The target is an XRE family transcriptional regulator from Actinomadura.

Target sequence: MPCIFLLKFRRVARMASRITHGPAIKAIRKALGIRQDALAQQVGISKSYLSRIENAVEVPELNATTKRLADRLGVPLDAITYPVPDAALLQESA

Starting binder sequence: SVEAVDELPVEEQIRILERGIEIMERFIRWLERRLRRAERALARADEEDRFYIEDLRSNIRDIRELLRETRQIRRETRRWIRERRQ

A model of the two together, with the target as the first chain:
């Protein structure tokens, strides 16, 4: 049953987690008037790490820090993440 | 739908699976680039930045697992095609 290979890959590609959207985090933080150092302290990371996330120097997959950021900013995870950046990787599943 | 692939002639099934392998190869290259980036970042990380280091290690582990799974699927797909071309 050859479709099984495509279904398995589709599951793996989908489980390739969402990616942290640092510029969105920055925009939302600024709109809420929250200082960068305050947000970093509240989620338990260094100011340097948060700065690298917000400026897309670090582009981490969705992780515990991403979840704490969404929670602290009061937004759903979908507001600060995006799926795998190369849509061509997924076009065979459509 | 993907399930409809099983109802196609074998020659069309092979073409679709070969395109799928091309997509898997692009996905593998993308994962490899991310893995190297994460490994370099971990090597440079400040030891005191504990949560950053934990996030990096978790990310590296996840990428390696995705690579293993995708490479296995690619291997099985190539084998299926090879067996049908005999």
């Amino acid at each position: 049953m050859p479709c099984i290979f495509l279904l398995k890959f589709r599951r793996v590609a989908r489980m390739a987690s969402r990616i942290t959207h640092g510029p969105a985090i920055k925009a939302i933080r600024k709109a809420l008037g929250i200082r960068q150092d305050a947000l970093a302290q509240q989620v338990g990371i260094s100011k340097s790490y948060l700065s690298r996330i917000e400026n897309a120097v670090e582009v981490p997959e969705l992780n515990a820090t991403t979840k704490r950021l969404a929670d602290r900013l009061g937004v759903p995870l979908d507001a600060i993440t995006y799926p795998v950046p190369d849509a061509a990787l997924l076009q065979e599943s459509a | 739908s993907v399930e409809a692939v099983d109802e196609l002639p074998v020659e069309e099934q092979i073409r679709i699976l070969e395109r799928g392998i091309e997509i898997m190869e692009r996905f593998i290259r993308w994962l490899e680039r991310r893995l190297r980036r994460a490994e370099r970042a971990l090597a440079r990380a400040d030891e005191e930045d504990r949560f950053y280091i934990e996030d990096l290690r978790s990310n590296i582990r996840d990428i390696r697992e995705l690579l293993r799974e995708t490479r296995q699927i690619r291997r099985e797909t190539r084998r299926w095609i090879r067996e049908r071309r005999q």

All structures and binding effects here are model predictions, and experiments might show otherwise.

The mutant N59Q+I63N+L66Y is predicted to bind more tightly than the starting binder. On binder helix 3, Gln59 hydrogen-bonds to target Asn63 and the backbone of target Glu61, which the old asparagine only grazed. Binder Asn63 also hydrogen-bonds to Glu61, where isoleucine had no steady partner. Tyr66 extends leucine's contact with target Ala16 to Val12 and Met15. Both polar pairing and broader packing may help, but their shares cannot be separated. This mutant becomes the reference.

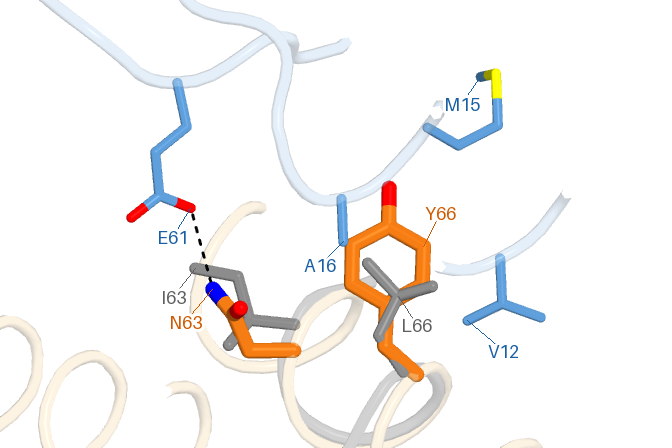
L66Y and I63N near target Val12, Met15, Ala16 and Glu61, with old side chains in gray, new ones in orange and target residues in blue. Each close-up shows one of several predicted models, with close polar atoms joined by dashes; the text follows the consensus of the predictions, so the two can differ.

With R26Y, on helix 2, predicted affinity decreases. Arginine only brushes target Leu90, and tyrosine only brushes target Asp86, so the ring gains no real packing. Binder Trp30 also loses contact with target Leu89, which may contribute. Arg26 stays.

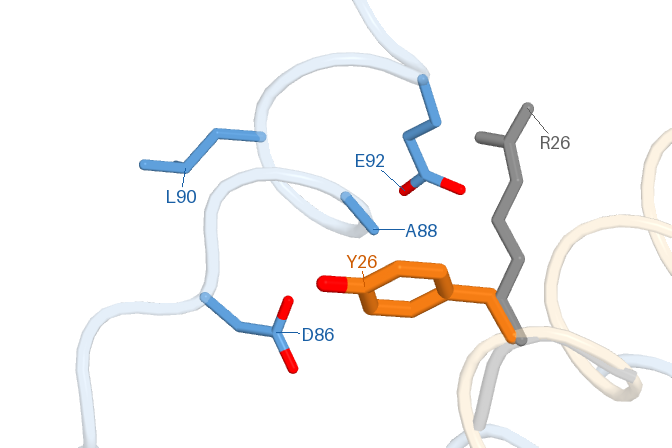
R26Y with target Asp86, Ala88, Leu90 and Glu92.

L17V leaves predicted affinity about the same. Leucine, on helix 2, packs against target Pro2 and Leu6, whereas the shorter valine scarcely reaches Pro2. That packing appears dispensable on its own, but the reference keeps leucine.

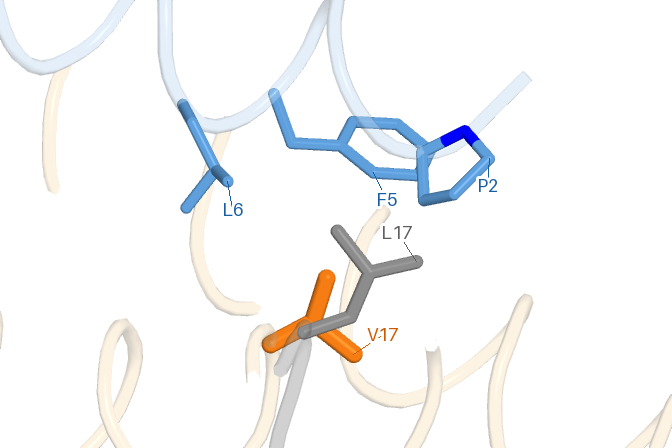
L17V with target Pro2, Phe5 and Leu6.

N63R is predicted to diminish binding greatly. Arginine replaces the hydrogen bond to target Glu61 with a salt bridge, attractive in isolation. However, binder Arg34 loses its hydrogen bond to the target Ala16 backbone, and binder Asp49 its salt bridge to target Arg52. The long side chain may unsettle the surrounding fit, and asparagine is retained.

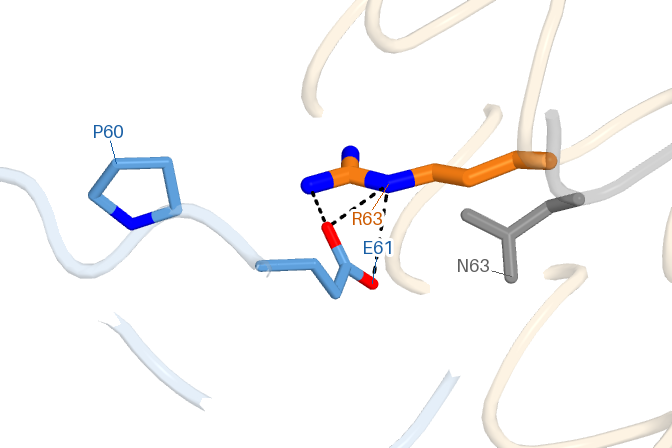
N63R with target Pro60 and Glu61.

Predicted affinity is higher for F51V. Near the start of helix 3, phenylalanine lies across target Gly44, Ile45, Ser46 and Tyr49, while valine packs only on Ile45. Binder Asp49 and Tyr52 gain hydrogen bonds to target Ser46 and Glu58, respectively, although Gln59 loses its own. Removing bulk may let these neighbors seat better. Val51 joins the reference.

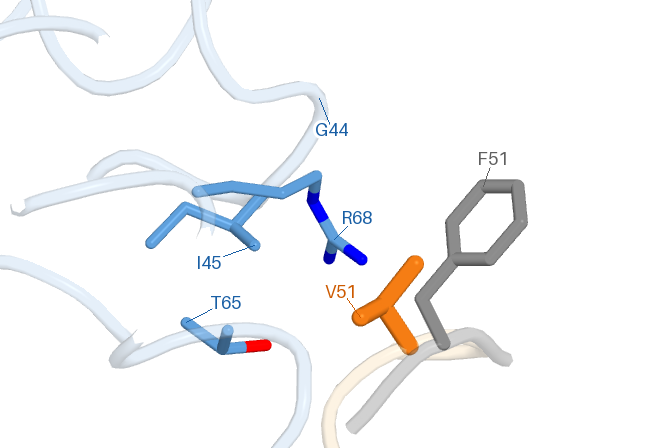
F51V with target Gly44, Ile45, Thr65 and Arg68, the old binder laid onto the new pose.

The mutant D55G is far inferior by the score. Aspartate, on helix 3, hydrogen-bonds to target Tyr49 and Thr65, and glycine has no side chain to do so. Binder Asp49 also loses its links to target Ser46 and Arg52. Asp55 thus seems to anchor a polar network, and glycine may destabilize the helix too. The reference is unchanged.

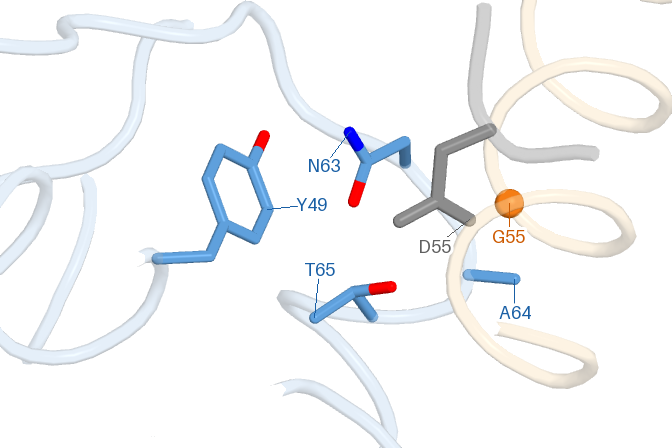
D55G with target Tyr49, Asn63, Ala64 and Thr65.

Y52A is predicted to bind much more weakly. The binder's tyrosine packs against target Tyr49 and Glu58 and hydrogen-bonds to the latter, whereas alanine keeps only the Tyr49 contact. Binder Asp55 loses its hydrogen bond to Tyr49 as well, and a new salt bridge from binder Arg44 to Glu58 does not compensate. Tyr52, which probably supplies both shape and polar pairing, stays.

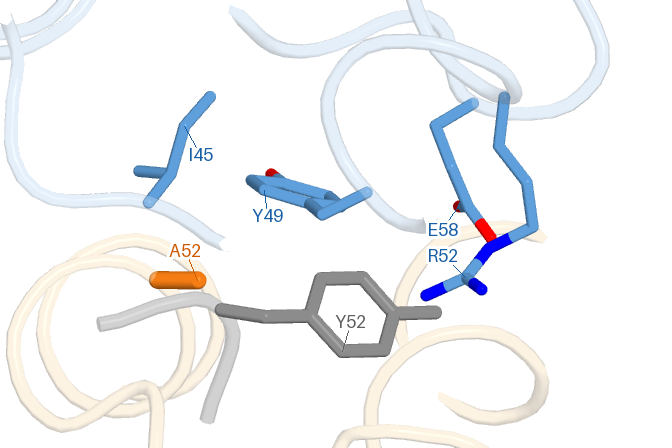
Y52A with target Ile45, Tyr49, Arg52 and Glu58.

For R34M+Y66M+E69L, predicted affinity is lower. Met34, on helix 2, cannot reproduce arginine's salt bridge to target Glu61 or its hydrogen bond to the Ala16 backbone. Met66 covers the same target residues as tyrosine, and Leu69 still packs on target Val12 but gives up glutamate's salt bridge to target Arg11. The lost polar contacts are a plausible cause, though no substitution is isolated. None is kept.

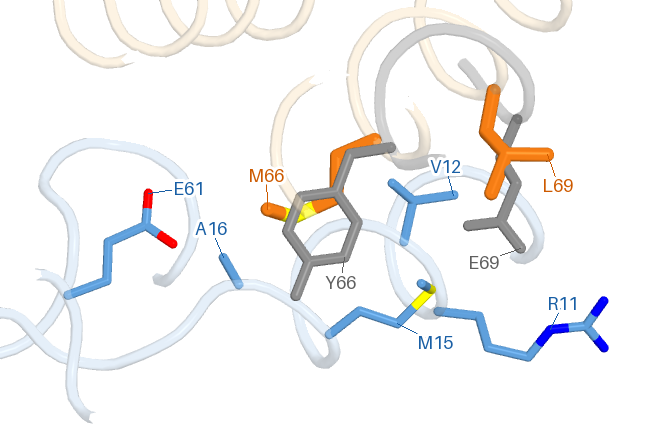
Y66M and E69L with target Arg11, Val12, Met15, Ala16 and Glu61.

W30F is predicted to boost binding. Tryptophan, on helix 2, touches target Val84, Leu89 and Glu92, while phenylalanine keeps only Val84. The smaller ring may fit more easily, but the contacts do not explain the gain. The reference now carries Phe30.

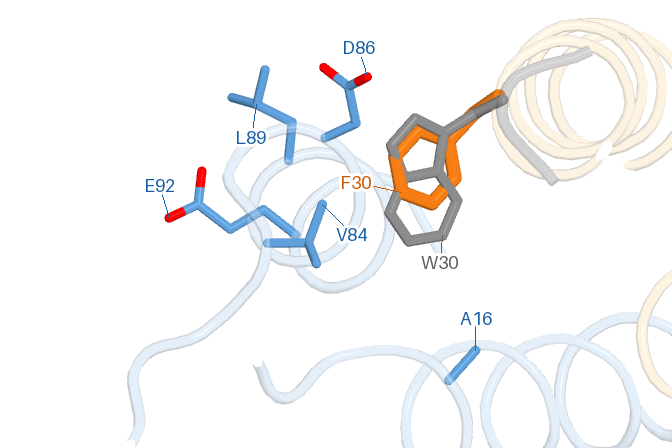
W30F with target Ala16, Val84, Asp86, Leu89 and Glu92.

Predicted affinity decreases with G20L. Glycine, on helix 2, lies just within reach of target Leu6, and leucine packs against Phe5, Leu6 and Phe9. Yet binder Leu17 loses target Leu6, and binder Glu3 loses target Leu7. The added bulk may push apart helices that already fit closely, so Gly20 remains.

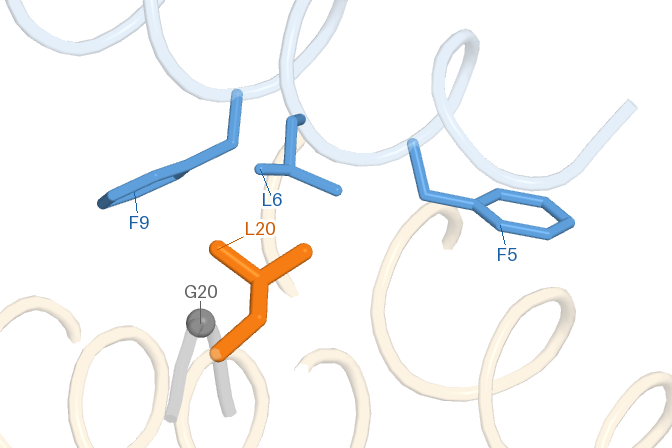
G20L with target Phe5, Leu6 and Phe9.

V2I+V5A+F27Y is predicted to bind far more weakly. On helix 1, Ile2 adds target Arg10 to valine's contacts, while Ala5 gives up only faint ones. On helix 2, Tyr27 keeps target Phe9 and Ala13 but loses Ala16 and Leu90, and binder Arg34 loses its bond to the Ala16 backbone. A hydroxyl may suit this nonpolar patch poorly, though the other substitutions could share the blame. All are dropped.

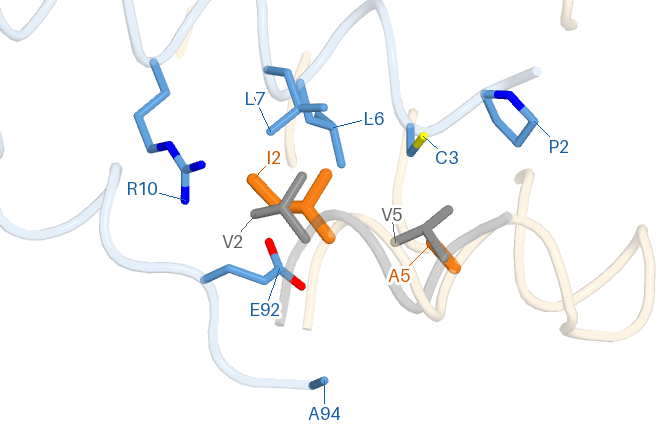
V2I and V5A with target residues including Pro2, Cys3, Leu6, Leu7 and Arg10.

E76W makes no appreciable difference to predicted affinity. Glutamate, on helix 3, packs on target Phe5 and forms a salt bridge with Lys8, while tryptophan packs on both. Nonpolar contact may offset the lost charge pair. The reference keeps Glu76.

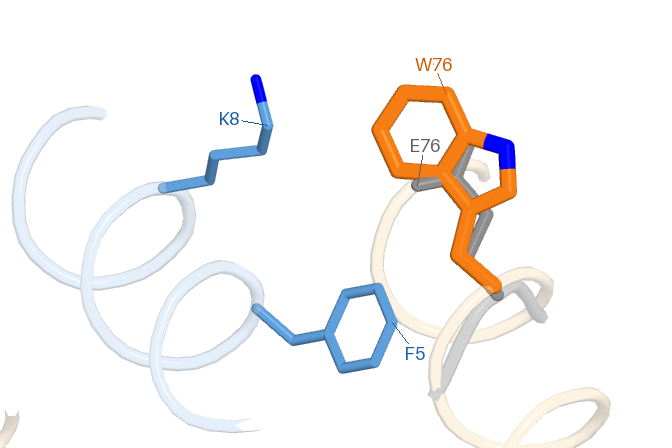
E76W with target Phe5 and Lys8.

Predicted affinity is far lower for D6E+Y52L+Y66E. The mutant cannot be placed reliably on the target, so its contacts are unknown. In the reference, Asp6 hydrogen-bonds to the target Cys3 backbone, Tyr52 to target Glu58, and Tyr66 to the target Met15 backbone. Losing Tyr52 is already costly with alanine, and a charge at position 66 would face nonpolar side chains, but the cause remains unresolved. The mutant is set aside.

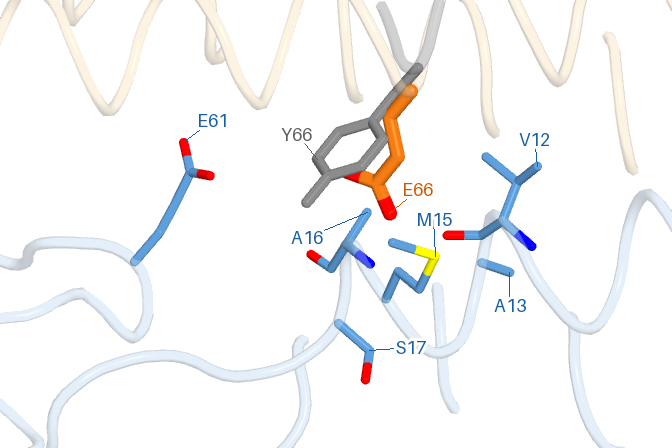
Y66E with target residues including Val12, Met15, Ala16 and Glu61, the mutant laid onto the earlier design's pose.

W80Y is about level with the reference by the score. Both rings pack against target Pro2 and Phe5, suggesting that either aromatic serves at this end of helix 3. Trp80 is retained.

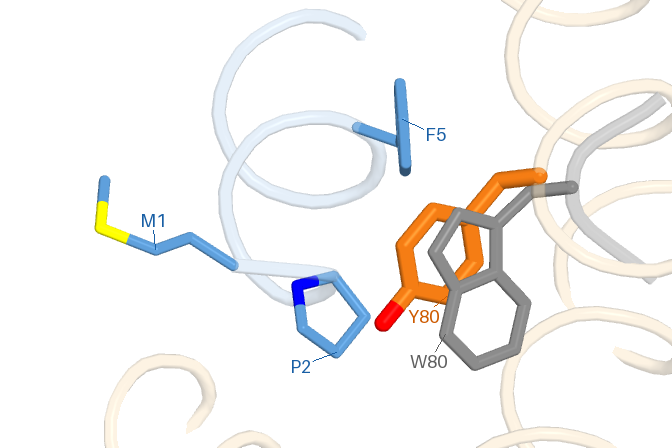
W80Y with target Met1, Pro2 and Phe5.

With V5I+L17M+I73A, predicted affinity decreases sharply. Ile5, like valine, only grazes the target, and Met17 keeps target Pro2 and Leu6 but loses Phe5. On helix 3, Ala73 abandons nearly all of isoleucine's packing on target Phe5, Lys8 and Phe9. Since position 17 tolerates valine, a cavity at 73 is the likeliest explanation, although it is not tested alone. The reference stands.

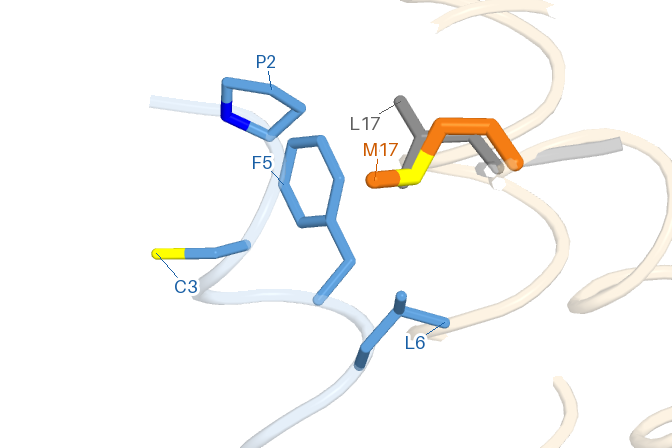
L17M with target Pro2, Cys3, Phe5 and Leu6.

M24I is predicted to bind about as tightly as the reference. Both side chains pack from helix 2 onto target Phe9, so nonpolar contact seems to matter more here than exact shape. Met24 stays.

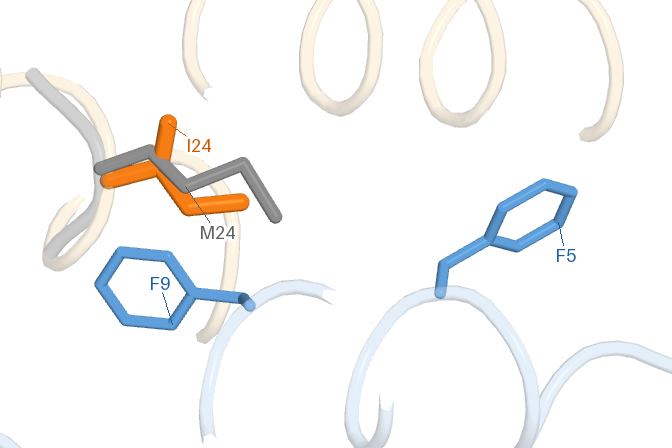
M24I with target Phe5 and Phe9.

The best design overall carries W30F+F51V+N59Q+I63N+L66Y. Its predicted affinity is far higher than that of the starting binder, and its interface is modelled with confidence.

Final binder sequence: SVEAVDELPVEEQIRILERGIEIMERFIRFLERRLRRAERALARADEEDRVYIEDLRSQIRDNREYLRETRQIRRETRRWIRERRQ

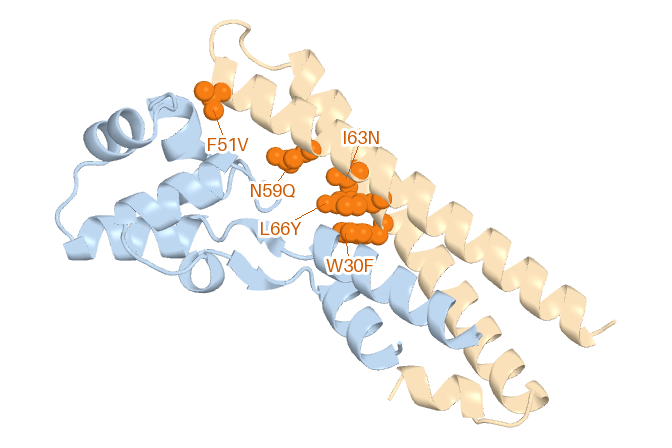
The whole final complex, with the target in pale blue, the binder in pale orange and the side chains that differ from the start as orange spheres.

The predictions favor a binder that covers the target's N-terminal helix, especially Phe5, Phe9, Val12 and Ala16, with nonpolar surface. Binder Phe27, Tyr66 and Ile73 provide much of that cover, though the evidence for each comes from combined substitutions. Positions 17, 24, 76 and 80 tolerate the alternatives tried singly.

Beside this surface, the predictions favor precise polar pairing: binder Tyr52 with target Glu58, and binder Asp55 with target Tyr49 and Thr65. Target Glu61 is served by a short amide at binder position 63 and probably by Arg34. Modest size is favored at three binder sites, with glycine at 20, phenylalanine at 30 and valine at 51.

The changes to avoid, on these predictions, are stripping the side chain from 52 or 55, and probably 73, or introducing leucine at 20, tyrosine at 26 or arginine at 63. A new contact is a poor trade when it costs neighboring residues theirs.